# Nanobody mutations against a RusA endodeoxyribonuclease

The target is a RusA family crossover junction endodeoxyribonuclease from the Bacillus cereus group.

Target sequence: MVRHFVVPGRAQAKQRPRLYRGVAYTPQATKDYEAKMRNEYVEAYENEDPLQGDLTVTVRVYFNKKNHGDLDNYVKTLDGLNKVAWVDDKQIKEIHAFLVIDKTVEERMEITISPLQ

Starting nanobody, numbered sequentially along the chain: QVQLVETGGGLVQAGGSLRLSCAASGRGVSLKPIAWFRQAPGTEREFVALIYDFGVTEYADSVKGRFVISRDNDKNMAYLQMNSLKSEDTAIYYCGALDPNNRKGPRSPGAKYYWGQGTQVTVSS

This is the structural model for those sequences.
């Protein structure tokens, strides 16, 4: 079973947890983007059970300017799909990730989840 | 912006083969998923096959093992090789590139695509 969906808008790189008085917390921008990703996934695959078995994930992140962050930090936002698109992050055995920089594109993230081959 | 043109439709005898072509043009089309849908009179448009730019494919159960989707990203072409055709395959076949504003699964009848004009396939007994 292959699943494909789009998160519209400029991608937000996953920020590291920050410390306040020795307590770790996740910045709100990271939480908001992961929630947006979950919502877009659910919109595309309403009432579908989380995927079982080993998975490959392909990610394309589109920017219309060269002022983007590091690709690996966009990939980390996939953590927002844990227990939603798949049962456990350990199912992800393979990730293919791409930045696409083109002045004419609408900024977005495209995600495709497929069985491991 | 994004335009798709289907060719290769026609009349064919049951058990025969036909190859459809889809010429795509427009910015970024080489990265878009490309699908074939079909529609017989009085029915909803139904999913046939889908191919991603990185080569992963999906097929409707009704065509698995008989149809093969392929693409050539350098030429912005997609193809549907249709083998072992049945009268039930008679329909207008539409090629589409997935719209980045689409909110549904790509196989959904309501999924947003940039569509071609369609090409008629008629399978006679």
């Amino acid at each position: 079973m292959v699943r494909h969906f789009v998160v519209p808008g400029r991608a937000q790189a996953k920020q590291r947890p920050r410390l306040y008085r020795g307590v770790a917390y996740t910045p709100q921008a990271t939480k908001d983007y992961e929630a947006k990703m979950r919502n877009e996934y659910v919109e595309a695959y309403e009432n579908e059970d989380p995927l079982q078995g080993d998975l490959t994930v392909t990610v394309r992140v589109y920017f219309n300017k060269k002022n983007h962050g590091d690709l690996d930090n966009y990939v980390k936002t996939l953590d927002g799909l844990n227990k939603v698109a798949w049962v456990d992050d350990k199912q992800i055995k393979e990730i293919h990730a791409f930045l696409v920089i083109d002045k004419t594109v609408e900024e977005r993230m495209e995600i495709t989840i497929s069985p491991l081959q | 912006q994004v335009q798709l043109v289907e060719t290769g439709g026609g009349l064919v005898q049951a058990g025969g083969s036909l190859r459809l072509s889809c010429a795509a043009s427009g910015r970024g089309v080489s990265l878009k998923p490309i699908a074939w849908f079909r529609q017989a009179p009085g029915t909803e448009r139904e999913f046939v096959a889908l191919i991603y730019d990185f080569g992963v494919t999906e097929y409707a159960d009704s065509v698995k093992g008989r149809f093969v989707i392929s693409r050539d990203n350098d030429k912005n072409m997609a193809y549907l090789q249709m083998n072992s055709l049945k009268s039930e395959d008679t329909a207008i076949y539409y090629c589409g590139a997935l719209d980045p504003n689409n909110r549904k699964g790509p196989r959904s009848p309501g999924a947003k695509y940039y569509w071609g004009q369609g090409t008629q396939v008629t399978v006679s007994s």

All structures and outcomes here are computed rather than measured, so real binding may differ.

## Loops facing target His4, Val2 and Arg108

Binder Leu98, in CDR3, only grazes target His4. Is leucine 98 to tyrosine predicted to improve on the running best, the starting nanobody?

Result: No, it is a large step backward, with no reliable placement on the target. So slight a contact explains little; the bulky ring may disturb the loop.

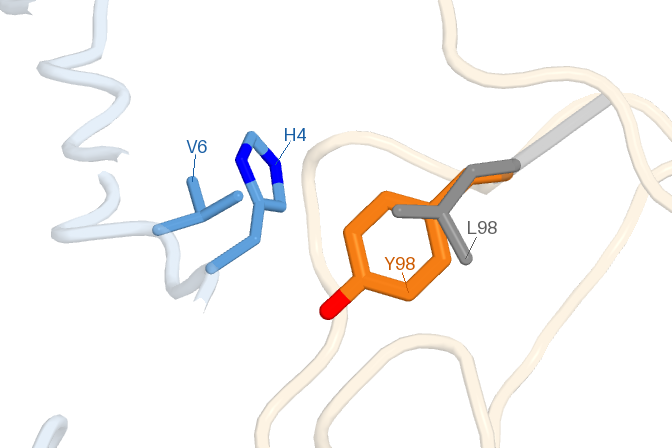
Leucine 98 to tyrosine near target His4 and Val6, with the old side chain gray, the new one orange and target residues blue. Each close-up shows one of several predicted models, with close polar atoms joined by dashes; some don't hold up in repeat predictions, and the text doesn't count them.

Binder Glu58, in CDR2, rests against target Val2. What is the expected effect of glutamate 58 to valine?

Result: Binding is likely much impaired, and the pose becomes uncertain. Despite its hydrophobic neighbor, this position may need a polar side chain.

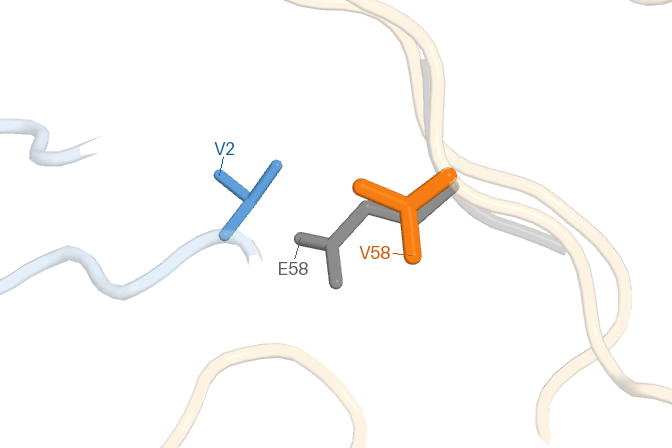
Glutamate 58 to valine beside target Val2.

Binder Lys32, in CDR1, sits near target Arg108, another positive charge. Does lysine 32 to isoleucine weaken predicted binding?

Result: No, binding looks unaffected. Ile32 makes no lasting target contact, and the repulsion it removes was probably minor.

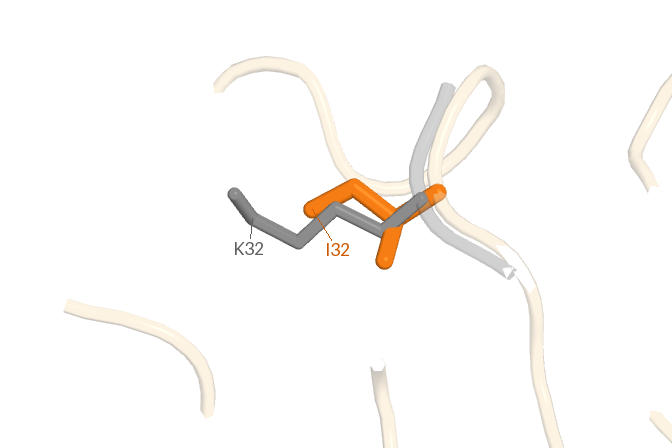
Lysine 32 to isoleucine, with no target residue near enough to draw.

Binder Pro106, in CDR3, lies against target His4. Is a design with proline 106 to leucine predicted to out-bind the running best?

Result: No, it falls far short and has no dependable pose. Proline restricts the backbone, so losing it may loosen the loop.

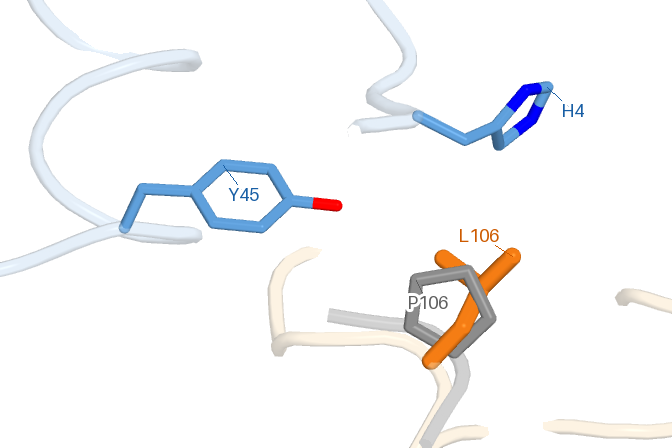
Proline 106 to leucine near target His4 and Tyr45.

How does leucine 98 to threonine, at the binder position that brushes target His4, alter the modelled interaction?

Result: It is greatly diminished, leaving the binding mode unresolved. With both a larger and a smaller polar replacement faring badly, leucine's shape and hydrophobicity may support CDR3 itself.

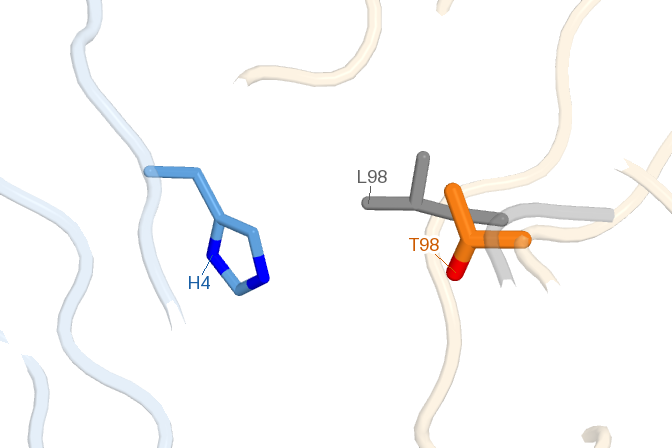
Leucine 98 to threonine beside target His4.

## CDR2 and CDR3 along the target's N-terminal strand

Binder Glu58 contacts target Val2. With glutamate 58 to aspartate, would the predicted complex be more or less stable?

Result: Much more stable, and this design becomes the running best. Asp58 still meets Val2, so the contacts do not explain the gain. A shorter side chain that stays polar, unlike valine, may fit more comfortably.

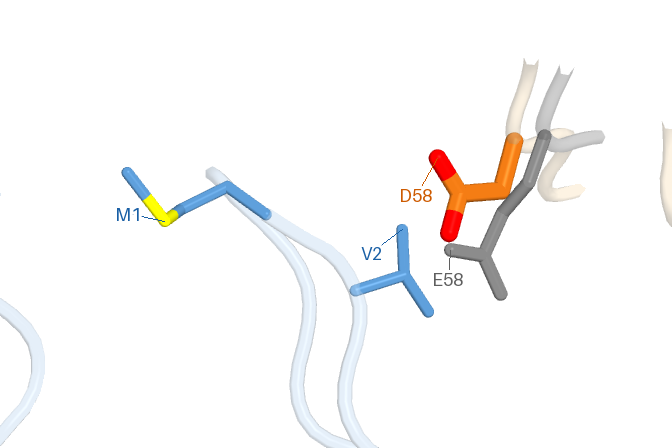
Glutamate 58 to aspartate near target Met1 and Val2.

In the running best, now carrying Asp58, CDR2's Val56 nestles against target Val2 and Ser114. Is valine 56 to arginine a predicted improvement?

Result: No, it is a major setback, without a trustworthy pose. A long, charged side chain probably cannot fit where compact valine does.

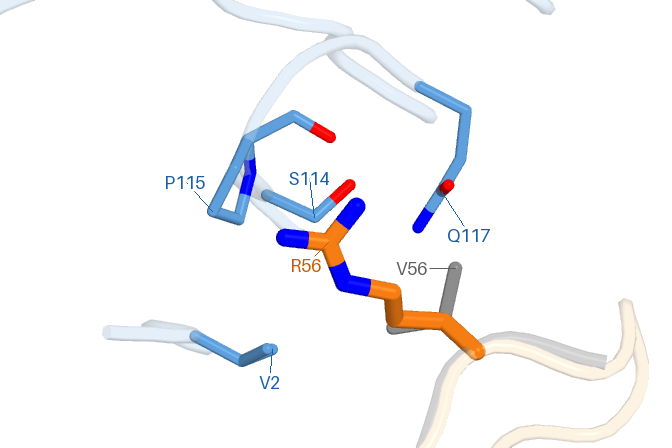
Valine 56 to arginine, overlaid on the earlier design's pose, near target Val2, Ser114, Pro115 and Gln117.

Binder Pro106 still leans on target His4. What binding outcome is expected from proline 106 to tyrosine?

Result: Binding is likely severely impaired, and no pose is convincing. A ring that could stack on histidine fares as poorly as leucine did, suggesting that proline's rigidity or compactness matters.

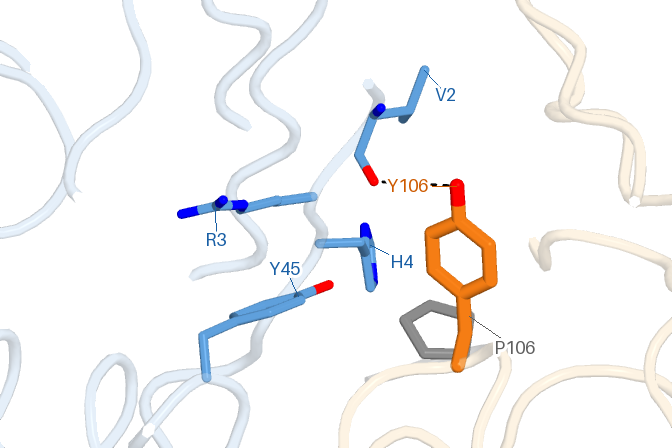
Proline 106 to tyrosine near target Val2, Arg3, His4 and Tyr45.

Binder Tyr52, in CDR2, touches target Val2, His4 and Thr112. Does tyrosine 52 to phenylalanine weaken modelled binding?

Result: No, it strengthens it, and the running best now carries Phe52 with Asp58. The ring keeps the same neighbors. Tyrosine's hydroxyl may have been shielded from water without a good hydrogen-bond partner, a cost phenylalanine avoids.

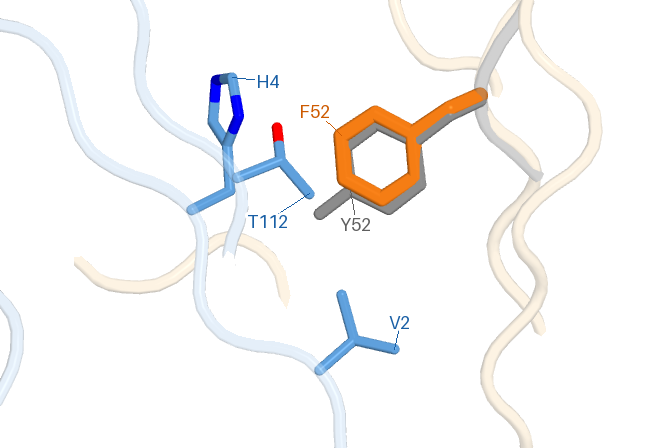
Tyrosine 52 to phenylalanine among target Val2, His4 and Thr112.

## Around target Thr104, Glu106 and Val2

Binder Arg27, in CDR1, lies against target Thr104. Can arginine 27 to asparagine beat the running best in predicted binding?

Result: No, it ties. Asn27 forms a hydrogen bond to Thr104, which perhaps only replaces one that water would supply.

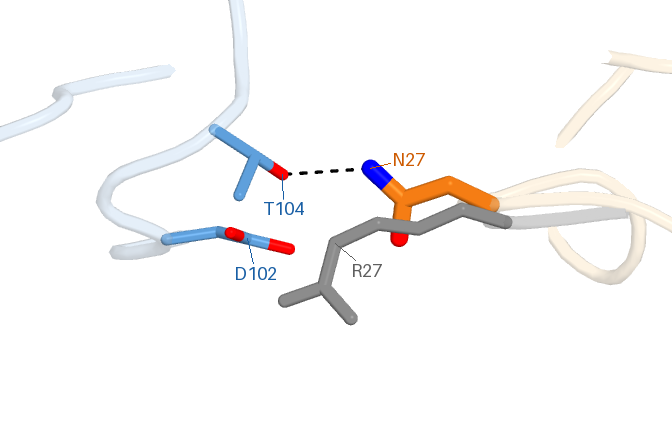
Arginine 27 to asparagine near target Asp102 and Thr104.

Binder Asp58 sits against target Val2. How does aspartate 58 to serine change the computed interaction?

Result: It is essentially unaltered, so Asp58 stays. Ser58 also touches Val2. Alongside glutamate and valine, this suggests that being small and polar matters more here than being charged.

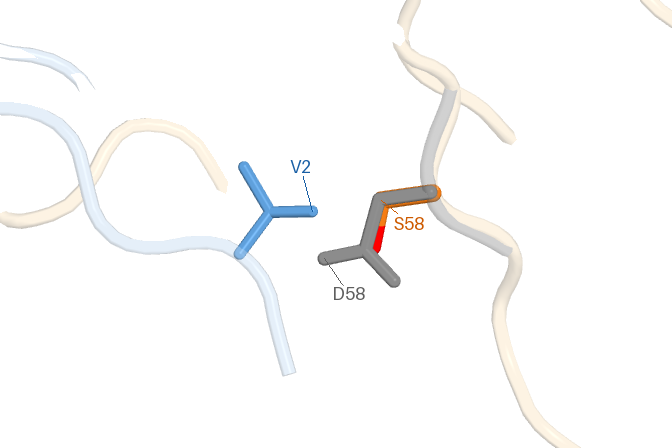
Aspartate 58 to serine beside target Val2.

If arginine 27 to leucine went into the binder, where it meets target Thr104, would the modelled complex gain or lose stability?

Result: It is about equally stable. Leu27 keeps the Thr104 contact, so arginine's charge seems dispensable.

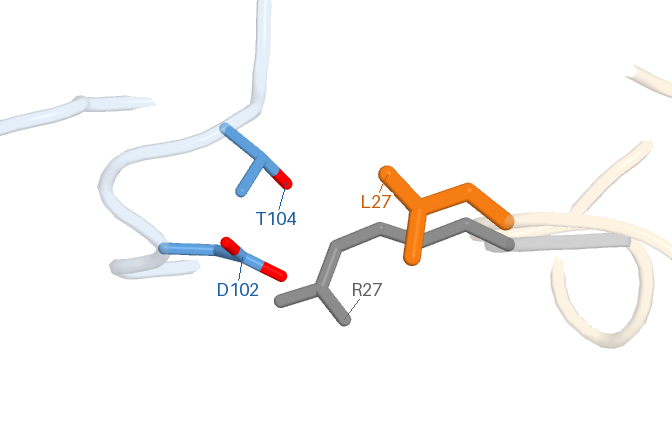
Arginine 27 to leucine near target Asp102 and Thr104.

Binder Asn101, in CDR3, just reaches target Glu106. Is asparagine 101 to serine expected to improve on the running best?

Result: No, they are roughly equal. The shorter Ser101 has no consistent target contact, implying that the original one contributes little.

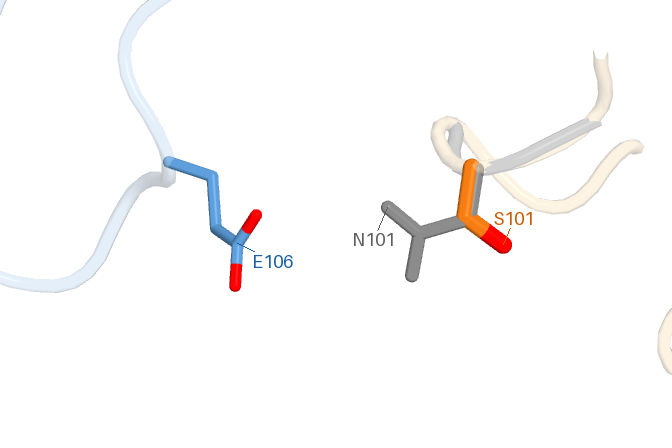
Asparagine 101 to serine near target Glu106.

Binder Arg27 remains against target Thr104. What outcome is expected from arginine 27 to threonine?

Result: Binding is likely comparable. Thr27 only skims Thr104, so close packing here appears optional.

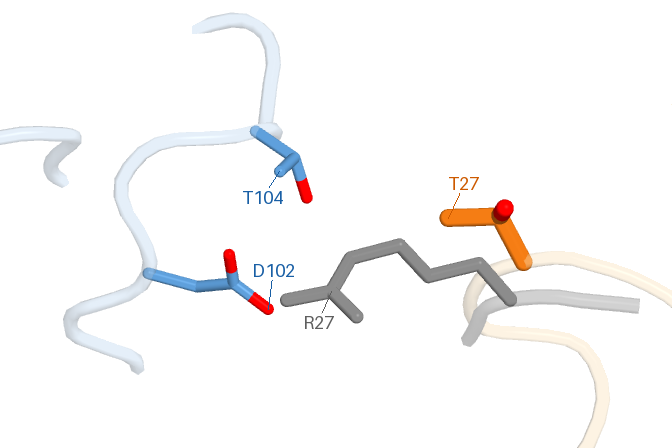
Arginine 27 to threonine near target Asp102 and Thr104.

## Target Arg60 and the surrounding surface

Binder Leu31, in CDR1, rests on target Arg60. Does leucine 31 to arginine weaken predicted binding?

Result: No, it looks unchanged, and Leu31 is kept. Arg31 touches Arg60 and also reaches target Tyr62 and Val100. The extra packing may be offset by placing two positive charges together.

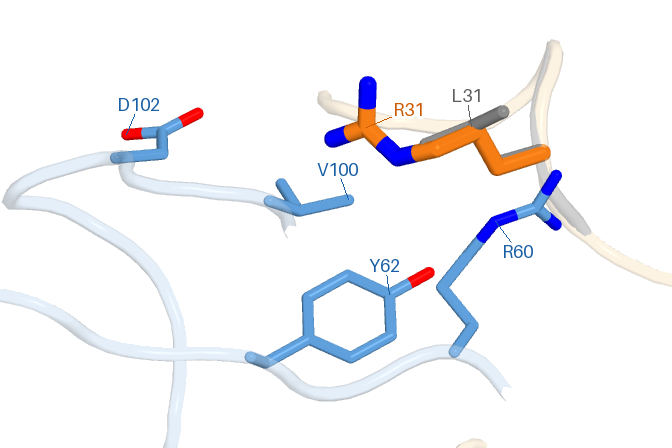
Leucine 31 to arginine near target Arg60, Tyr62, Val100 and Asp102.

Binder Phe54, in CDR2, covers target Thr58 and Thr112. Is a design with phenylalanine 54 to glutamate expected to out-bind the running best?

Result: No, it falls far short. Glu54 touches and hydrogen-bonds to Thr58 but loses Thr112. Binder Leu31 also shifts from target Arg60 to Val100, and binder Val56 loses target Ser114. The ring probably seats this region in a way that a flexible, charged side chain cannot.

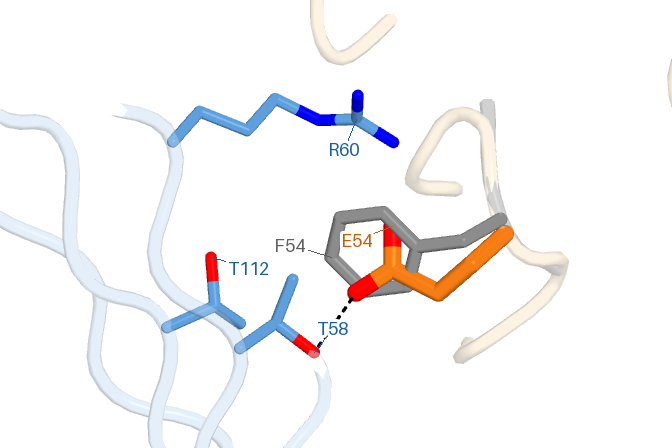
Phenylalanine 54 to glutamate near target Thr58, Arg60 and Thr112.

Binder Asp53, in CDR2, forms a salt bridge with target Arg60. How does aspartate 53 to asparagine alter the predicted interaction?

Result: It is diminished. Asn53 hydrogen-bonds to Arg60, but the salt bridge is gone. Since the side chains are similar in shape, the lost charge is the likely cause.

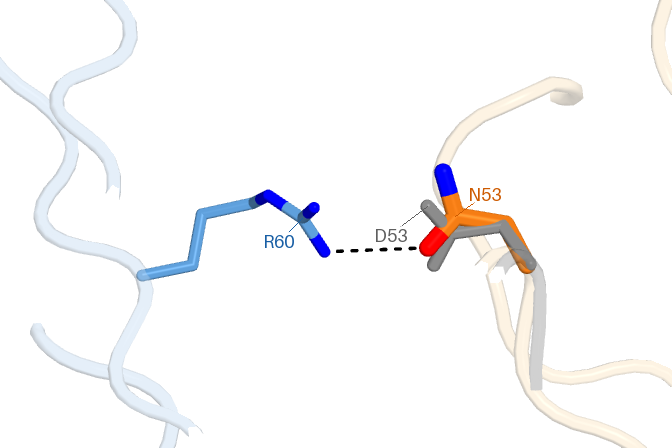
Aspartate 53 to asparagine beside target Arg60.

With arginine 27 to isoleucine, at the binder's contact with target Thr104, would the computed complex be more or less stable?

Result: About equally stable, so Arg27 stays. Ile27 makes only glancing contact with Thr104. Charged, polar and hydrophobic residues perform alike here, suggesting a peripheral position.

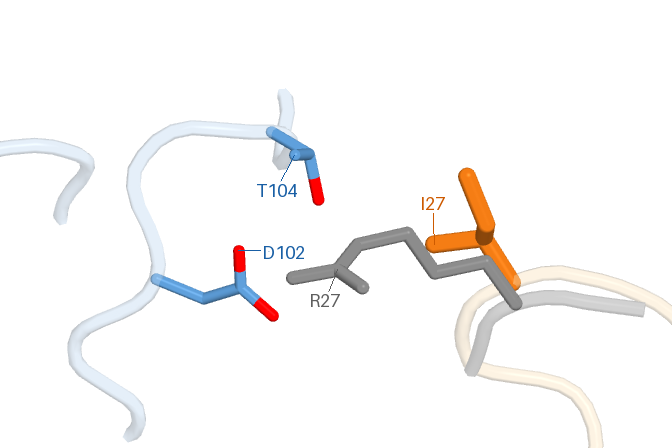
Arginine 27 to isoleucine near target Asp102 and Thr104.

## The complex as a whole

The best design overall carries glutamate 58 to aspartate and tyrosine 52 to phenylalanine. It is predicted to bind far better than the start, with a confidently modelled interface.

Final sequence: QVQLVETGGGLVQAGGSLRLSCAASGRGVSLKPIAWFRQAPGTEREFVALIFDFGVTDYADSVKGRFVISRDNDKNMAYLQMNSLKSEDTAIYYCGALDPNNRKGPRSPGAKYYWGQGTQVTVSS

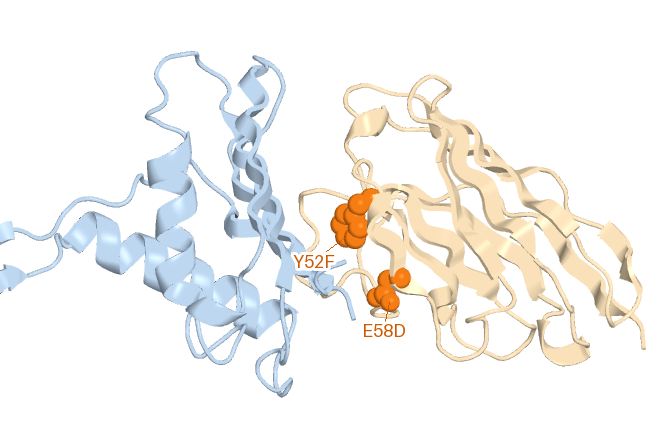
The final complex, with the target pale blue, the binder pale orange and the side chains that differ from the start as orange spheres.

What does this target want from a binder? The predictions favor a CDR2 fitted closely to its strands. Phenylalanines at binder positions 52 and 54 cover target Val2, His4, Thr58 and Thr112, while compact Val56 meets target Val2 and Ser114. Position 53 is best negatively charged, to pair with target Arg60, and position 58 small and polar, as aspartate or serine.

In CDR3, they favor keeping Pro106 against target His4, and Leu98, probably for loop support. Binder Pro100 on target Arg108 and binder Arg103's salt bridge to target Glu40 also belong to the interface, though neither is tested by mutation. Binder positions 27, 31, 32 and 101 tolerate the changes tried without predicted gain.

The predictions argue against the charged replacements tried at 54 and 56, valine at 58, neutralizing Asp53, and replacing Leu98 or Pro106. They favor better fit at existing CDR2 contacts over extra contacts at the edges.